Student: The target is a phage protein from Hyphomicrobiales.

Target sequence: MIEVQRVGEGDPLDFEVVVREGESETRHRVTMSDVKSKQLTAGKHTPERCLEAAFRFLLDREPKESILARFDMSVISRYFPEFEQELPRYLSRL

Starting binder: SQEIREMLFNAASVLIHKGERLKKKLPEGARDTLQDMIDELKAAKDAGDFDAALEIAKQMLEYLQENGISDKRNGMYRMVKDIFAELLEKYQ

The two are predicted to dock like this:
Amino acid sequence: MIEVQRVGEGDPLDFEVVVREGESETRHRVTMSDVKSKQLTAGKHTPERCLEAAFRFLLDREPKESILARFDMSVISRYFPEFEQELPRYLSRL
Amino acid sequence: SQEIREMLFNAASVLIHKGERLKKKLPEGARDTLQDMIDELKAAKDAGDFDAALEIAKQMLEYLQENGISDKRNGMYRMVKDIFAELLEKYQ
């Protein structure tokens, strides 16, 4: 289960993401510019939905404990080059 | 600063978890050495010891590289390596 909550105002957007699996959970602080959110979703989804899809992408590849506790959304594509190509599939499954 | 300390200790937490998983790719004779470094990094992180955590992370990353660990399919491991490389350049 992935829960996304906006925790700040302004740009970049600021979120807390909680990933729960049974009795364990991890918490992640993620920033994302409003421009980047719109680019990633083609303006068709909220930033919160964008983050949920991004975490489903990451969790297919990494256990929750191996995801950094704090990062900016832009670094995902740097270290997962397929991210922007694959993200629409994850957005369509929400 | 507070942000730098948080970045280091968050990266250390991921390195610990990645180290536990990557240990299985090492020859059996090398696993105990890596486990000792993992345990030392955990202790430094729990103590809030910035300098110790940075030095132990350096040793762990060098040890993994010397043992042929590839990060080609592990984007989070590469990200953590880049974070520690930046910290080592600035603070050593």

Tutor: All structures and binding effects here are computed, and would need experiments to confirm them.

Student: The first trial changes the binder's Glu6 to Tyr. What does the glutamate do?

Tutor: From helix 1, it forms a salt bridge with the target's Arg70. The edit is predicted to diminish binding, and no reliable complex emerges. Tyrosine lacks the negative charge, which this sequence may need to hold Arg70.

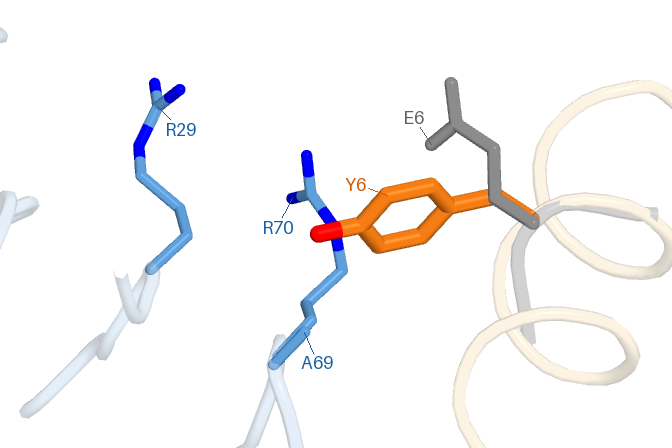
Glu6 to Tyr near the target's Ala69 and Arg70, with the old side chain gray, the new one orange and target residues blue. These views use one predicted model apiece and draw its polar contacts as dashes; a bond that most other predictions lack is treated as absent in the text.

Student: What about Asn10 to Trp, Ala11 to Phe and Met76 to Glu together?

Tutor: Asn10 rests on the target's Ala69, and Ala11 grazes its Leu68. Met76, in helix 4, nestles against the target's Leu58, Glu62, Ile67 and Phe80. The combination is predicted to diminish binding, leaving the placement uncertain. The rings may crowd the target, or the new charge may suit that largely hydrophobic patch poorly.

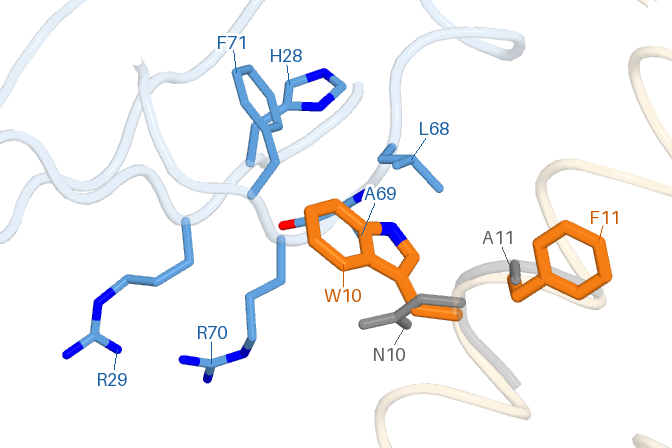
Asn10 to Trp and Ala11 to Phe beside the target's Leu68, Ala69 and Arg70.

Student: And Lys18 to Ala?

Tutor: Lys18, in helix 1, makes a salt bridge with the target's Glu62 and leans on its Ser66. Alanine is predicted to diminish binding, with no dependable docking. A methyl group probably offers too little reach, and it has no charge.

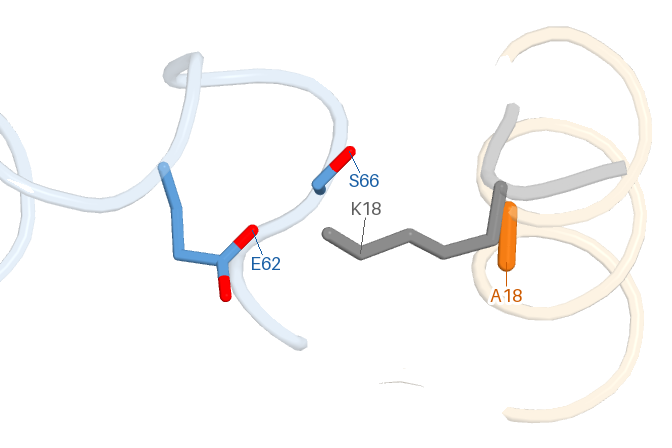
Lys18 to Ala with the target's Glu62 and Ser66.

Student: Next come Val14 to Ile, Lys18 to Glu and Arg21 to Met.

Tutor: Along helix 1, Val14 touches the target's Ser66 and Leu68, Lys18 pairs with its Glu62, and Arg21 lies against its Pro63. Together, the edits are predicted to diminish binding, and the arrangement is unresolved. Removing two positive charges beside an acidic loop could be responsible, though no edit is isolated.

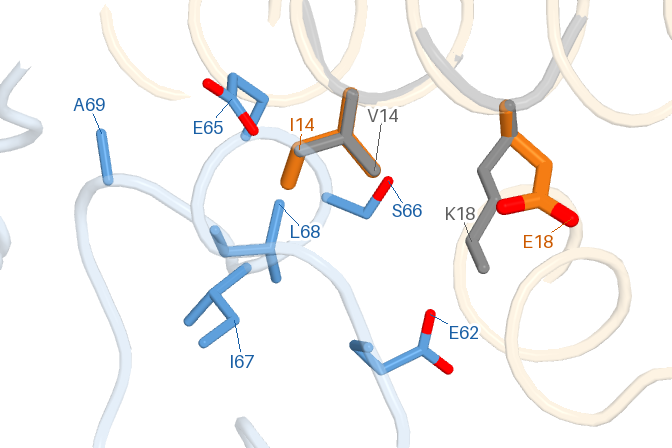
Val14 to Ile and Lys18 to Glu near the target's Glu62, Ser66 and Leu68.

Student: How does Val14 to Ser fare?

Tutor: Valine meets the target's Ser66 and Leu68 with its methyl groups. Serine is predicted to diminish binding and gives no trustworthy complex. A small polar side chain likely covers Leu68 poorly.

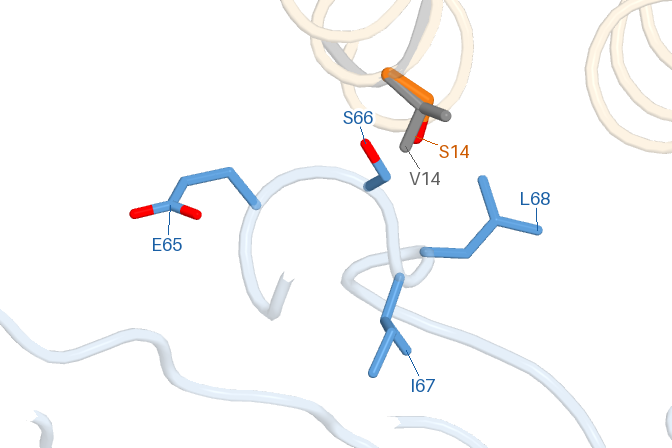
Val14 to Ser beside the target's Ser66 and Leu68.

Student: And Val14 to Leu?

Tutor: This replaces the same contact with the target's Ser66 and Leu68, and it too is predicted to diminish binding, without a settled position. Leucine is hydrophobic but longer, so valine's compact shape seems to matter as well.

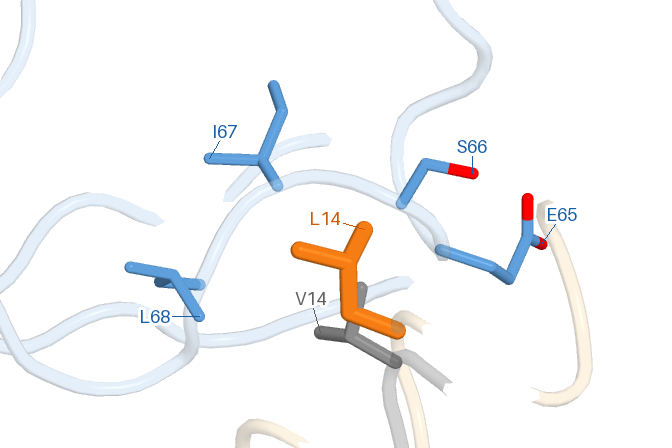
Val14 to Leu beside the target's Ser66 and Leu68.

Student: What happens with Met76 to His?

Tutor: Methionine fits against the target's Leu58, Glu62, Ile67 and Phe80. Histidine is predicted to diminish binding, and the contacts become uncertain. A rigid, polar ring may follow this surface less well than a flexible, nonpolar chain.

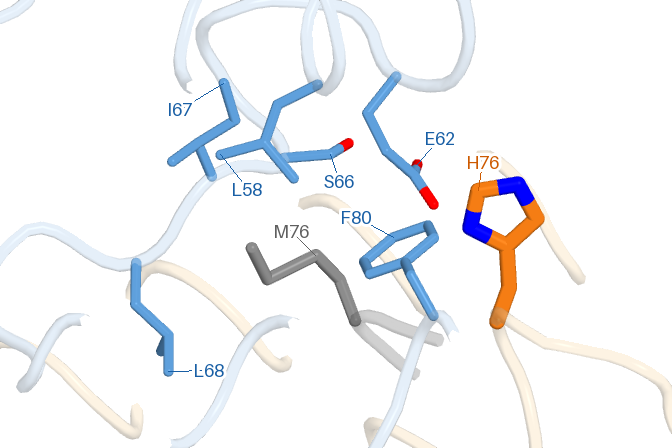
Met76 to His among the target's Leu58, Glu62, Ile67 and Phe80.

Student: What about Lys18 to Glu by itself?

Tutor: Lysine supplies the salt bridge to the target's Glu62. Reversing its charge is predicted to diminish binding, with no convincing complex. Two acids would repel, and the alanine result also suggests that this position needs a positive charge. The starting binder is still the parent sequence.

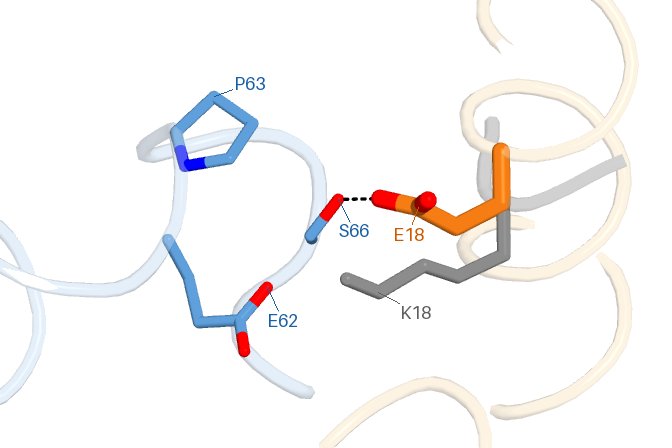
Lys18 to Glu near the target's Glu62, Pro63 and Ser66.

Student: The next trial changes the binder's Gln65 to Glu.

Tutor: That glutamine sits in helix 3 and has no lasting contact with the target. The edit is predicted to boost binding, and it joins the parent sequence. Glutamate makes no lasting contact either, so the interface doesn't explain the gain.

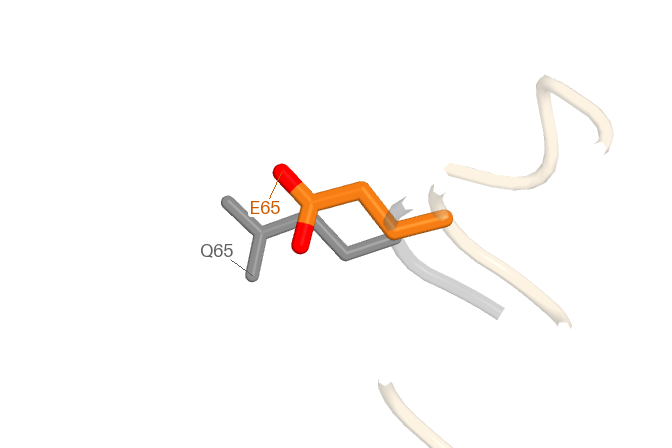
The binder's Gln65 to Glu, with no target residue close enough to draw.

Student: And Asn10 to Asp?

Tutor: Asn10 rests against the target's Ala69. Aspartate is predicted to boost binding and is carried forward. It forms a salt bridge with the target's Arg70, while the binder's Glu6 now also packs against that arginine. Adding a negative charge with little change in shape probably suits this basic spot.

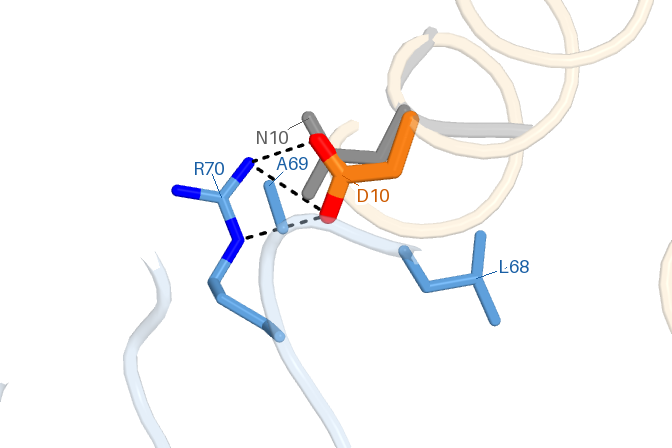
Asn10 to Asp beside the target's Leu68, Ala69 and Arg70.

Student: What about Ile4 to Glu, Glu6 to Tyr and Leu61 to Ile?

Tutor: Ile4 in helix 1 and Leu61 in helix 3 make no steady target contact, while Glu6 packs and pairs with the target's Arg70. The set is predicted to boost binding, so all three enter the parent sequence. None of the new side chains holds the target steadily. However, the binder's Asp10 trades its salt bridge for packing on the target's Ala69 and hydrogen bonds to the backbone of Ala69 and Arg70. That anchoring may explain why tyrosine is tolerated here, unlike in the first trial, but no single edit can take the credit.

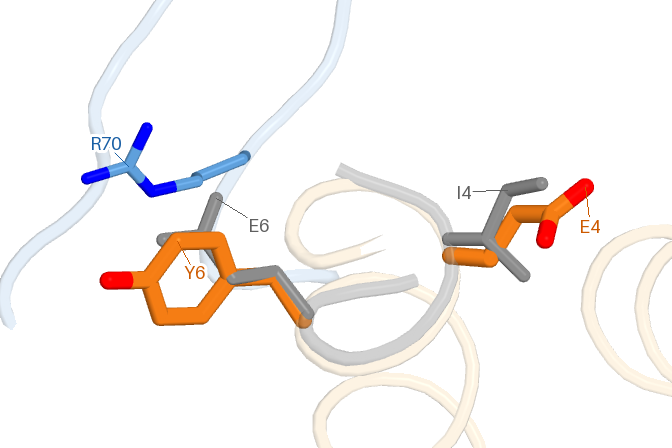
Glu6 to Tyr and Ile4 to Glu, with the target's Arg70.

Student: Now Arg21 to Lys, Met76 to Phe and Arg78 to Gln, all on the binder.

Tutor: Arg21 touches the target's Pro63, and Met76 fills the patch around its Leu58. Arg78, in helix 4, lies against the target's Tyr79 and hydrogen bonds to its backbone. These edits are predicted to diminish binding sharply. Lys21 only brushes Pro63, and Gln78 keeps the packing but loses the hydrogen bond. Phe76 retains methionine's partners and adds the target's Ser66. Elsewhere on the binder, Tyr6 meets the target's Arg70, but Asp10 loses both backbone bonds and Lys18 leaves Ser66. Such scattered losses suggest that the whole binder shifts.

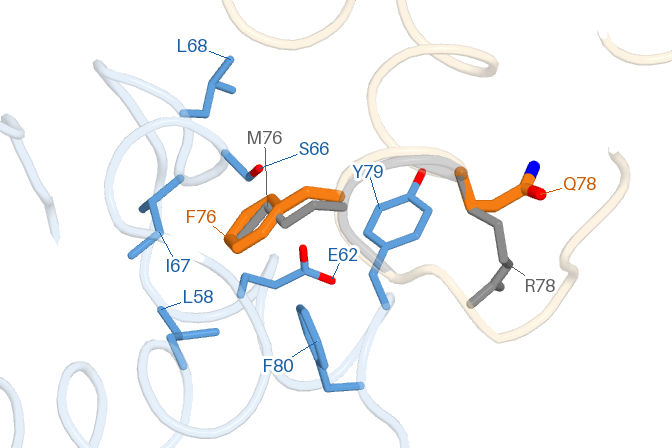
Met76 to Phe and Arg78 to Gln near the target's Leu58, Ile67, Tyr79 and Phe80.

Student: What about Tyr6 to Glu, Asp10 to Asn and Ile61 to Leu?

Tutor: Tyr6 and Ile61 have no steady partners, whereas Asp10 touches the target's Leu68 and Ala69 and bonds to the backbone of Ala69 and Arg70. Restoring the original residues is predicted to diminish binding. Glu6 regains its salt bridge with Arg70, Leu61 makes no steady contact, and Asn10 merely rests on Ala69. This suggests that the salt bridge doesn't make up for aspartate's backbone bonds.

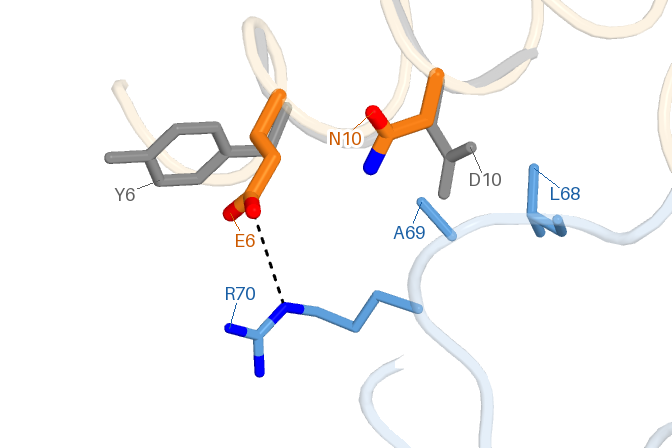
Asp10 to Asn and Tyr6 to Glu beside the target's Leu68, Ala69 and Arg70.

Student: Next are the binder's Arg78 to Glu, Met79 to Phe and Ile83 to Glu.

Tutor: All lie in helix 4. Arg78 holds the target's Tyr79, Met79 packs on its Leu68, Val75 and Tyr79, and Ile83 touches its Leu68. The trio is predicted to diminish binding greatly, and no credible complex forms. Possible causes include the lost arginine hydrogen bond, a bulky ring and a charge beside Leu68.

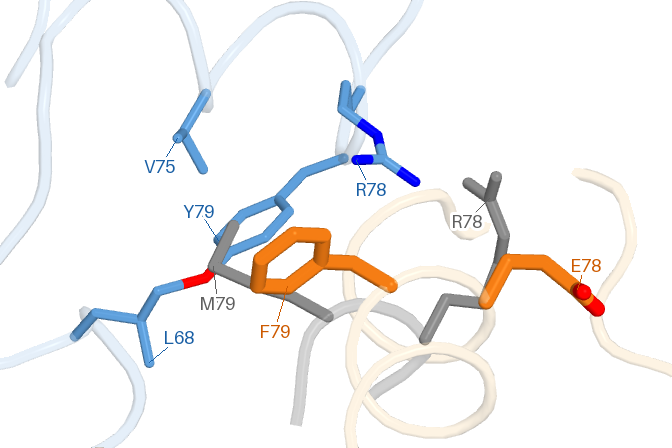
Met79 to Phe and Arg78 to Glu near the target's Leu68, Val75 and Tyr79.

Student: And Asn74 to Tyr, Met79 to Tyr and Val80 to Tyr?

Tutor: The binder's Asn74, in a loop, hydrogen bonds to the target's Glu62. Met79 sits against the target's Leu68, Val75 and Tyr79, and Val80 just reaches its Leu68. The three tyrosines are predicted to diminish binding substantially, leaving the docking in doubt. There may be too little room for the rings, though their separate effects are unknown.

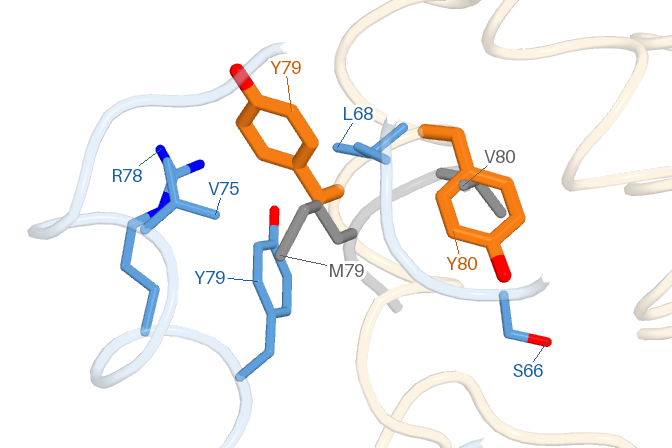
Met79 to Tyr and Val80 to Tyr near the target's Leu68, Val75 and Tyr79.

Student: What of Asp10 to Gly, Val14 to Ile and Lys18 to Gln?

Tutor: Asp10 grips the target's backbone at Ala69 and Arg70, Val14 meets its Ser66 and Leu68, and Lys18 pairs with its Glu62. This trial is predicted to diminish binding by a wide margin, with no clear placement. Glycine has no side chain for those bonds and glutamine has no charge, so helix 1 plausibly loses two anchors, while isoleucine may crowd the space between them.

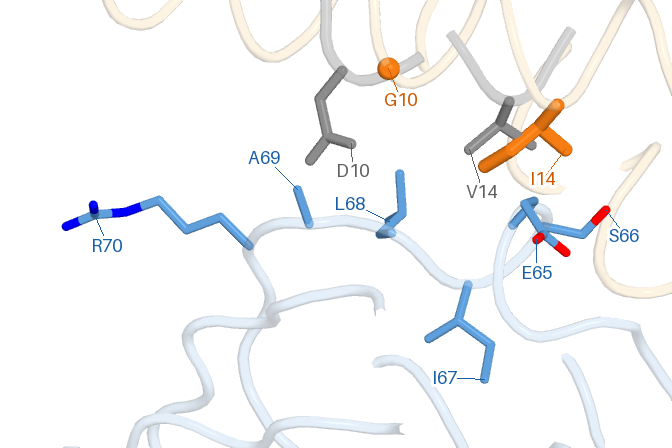
Val14 to Ile and Asp10 to Gly along the target's Ser66, Leu68, Ala69 and Arg70.

Student: And Asp10 to Asn, Lys18 to Glu and Asn74 to Leu?

Tutor: Asp10 bonds to the target's backbone, while Lys18 and Asn74 both engage its Glu62. Binding is predicted to diminish steeply, and the complex cannot be placed reliably. Glu62 would probably lose both partners and face another acid, while asparagine may weaken the backbone grip.

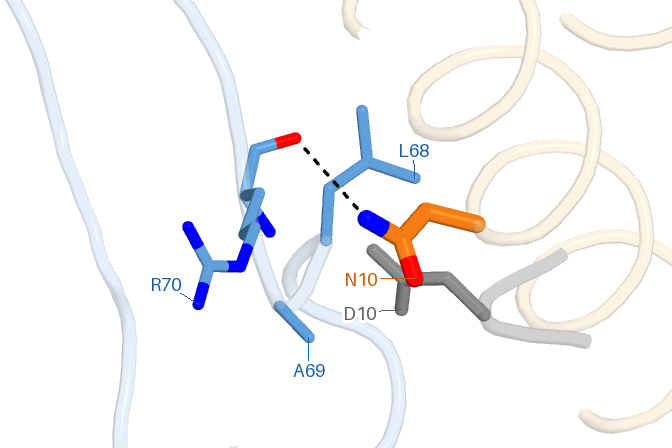
Asp10 to Asn beside the target's Leu68, Ala69 and Arg70.

Student: Which design comes out best overall?

Tutor: The one carrying Ile4 to Glu, Glu6 to Tyr, Asn10 to Asp, Leu61 to Ile and Gln65 to Glu. It is predicted to bind far better than the starting binder, with a confidently modelled interface.

Final sequence: SQEERYMLFDAASVLIHKGERLKKKLPEGARDTLQDMIDELKAAKDAGDFDAALEIAKQMIEYLEENGISDKRNGMYRMVKDIFAELLEKYQ

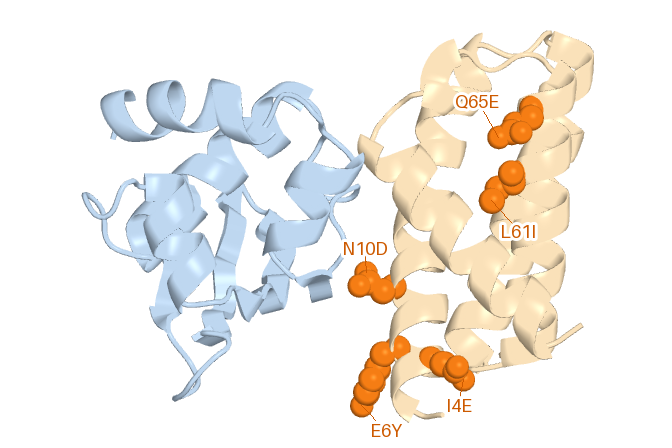
The final complex, with the target pale blue, the binder pale orange and side chains that differ from the start as orange spheres.

Student: So what does this target want from a binder?

Tutor: The predictions favor two helices lying against the target's loop from Glu62 to Arg70 and its nearby Tyr79. In helix 1, they favor aspartate at 10 for the target's backbone at Ala69 and Arg70, compact valine at 14 against its Leu68, and positively charged lysine at 18 for its Glu62. The binder's His17 and Arg21 add packing on the target's Glu65 and Pro63, and Asn74 gives Glu62 a second polar partner, though these three are not tested singly.

In helix 4, they favor flexible, nonpolar methionine at 76. The modelled interface also uses the binder's Met79 and Ile83 to cover the target's Leu68, and its Arg78 and Asp82 to hydrogen bond with the target's Tyr79. The predictions argue against removing or reversing the charge at 18, resizing Val14, or putting histidine at 76. With less certainty, since the evidence comes from combined edits, they also disfavor aromatic rings or acids at the nonpolar contacts of helix 4.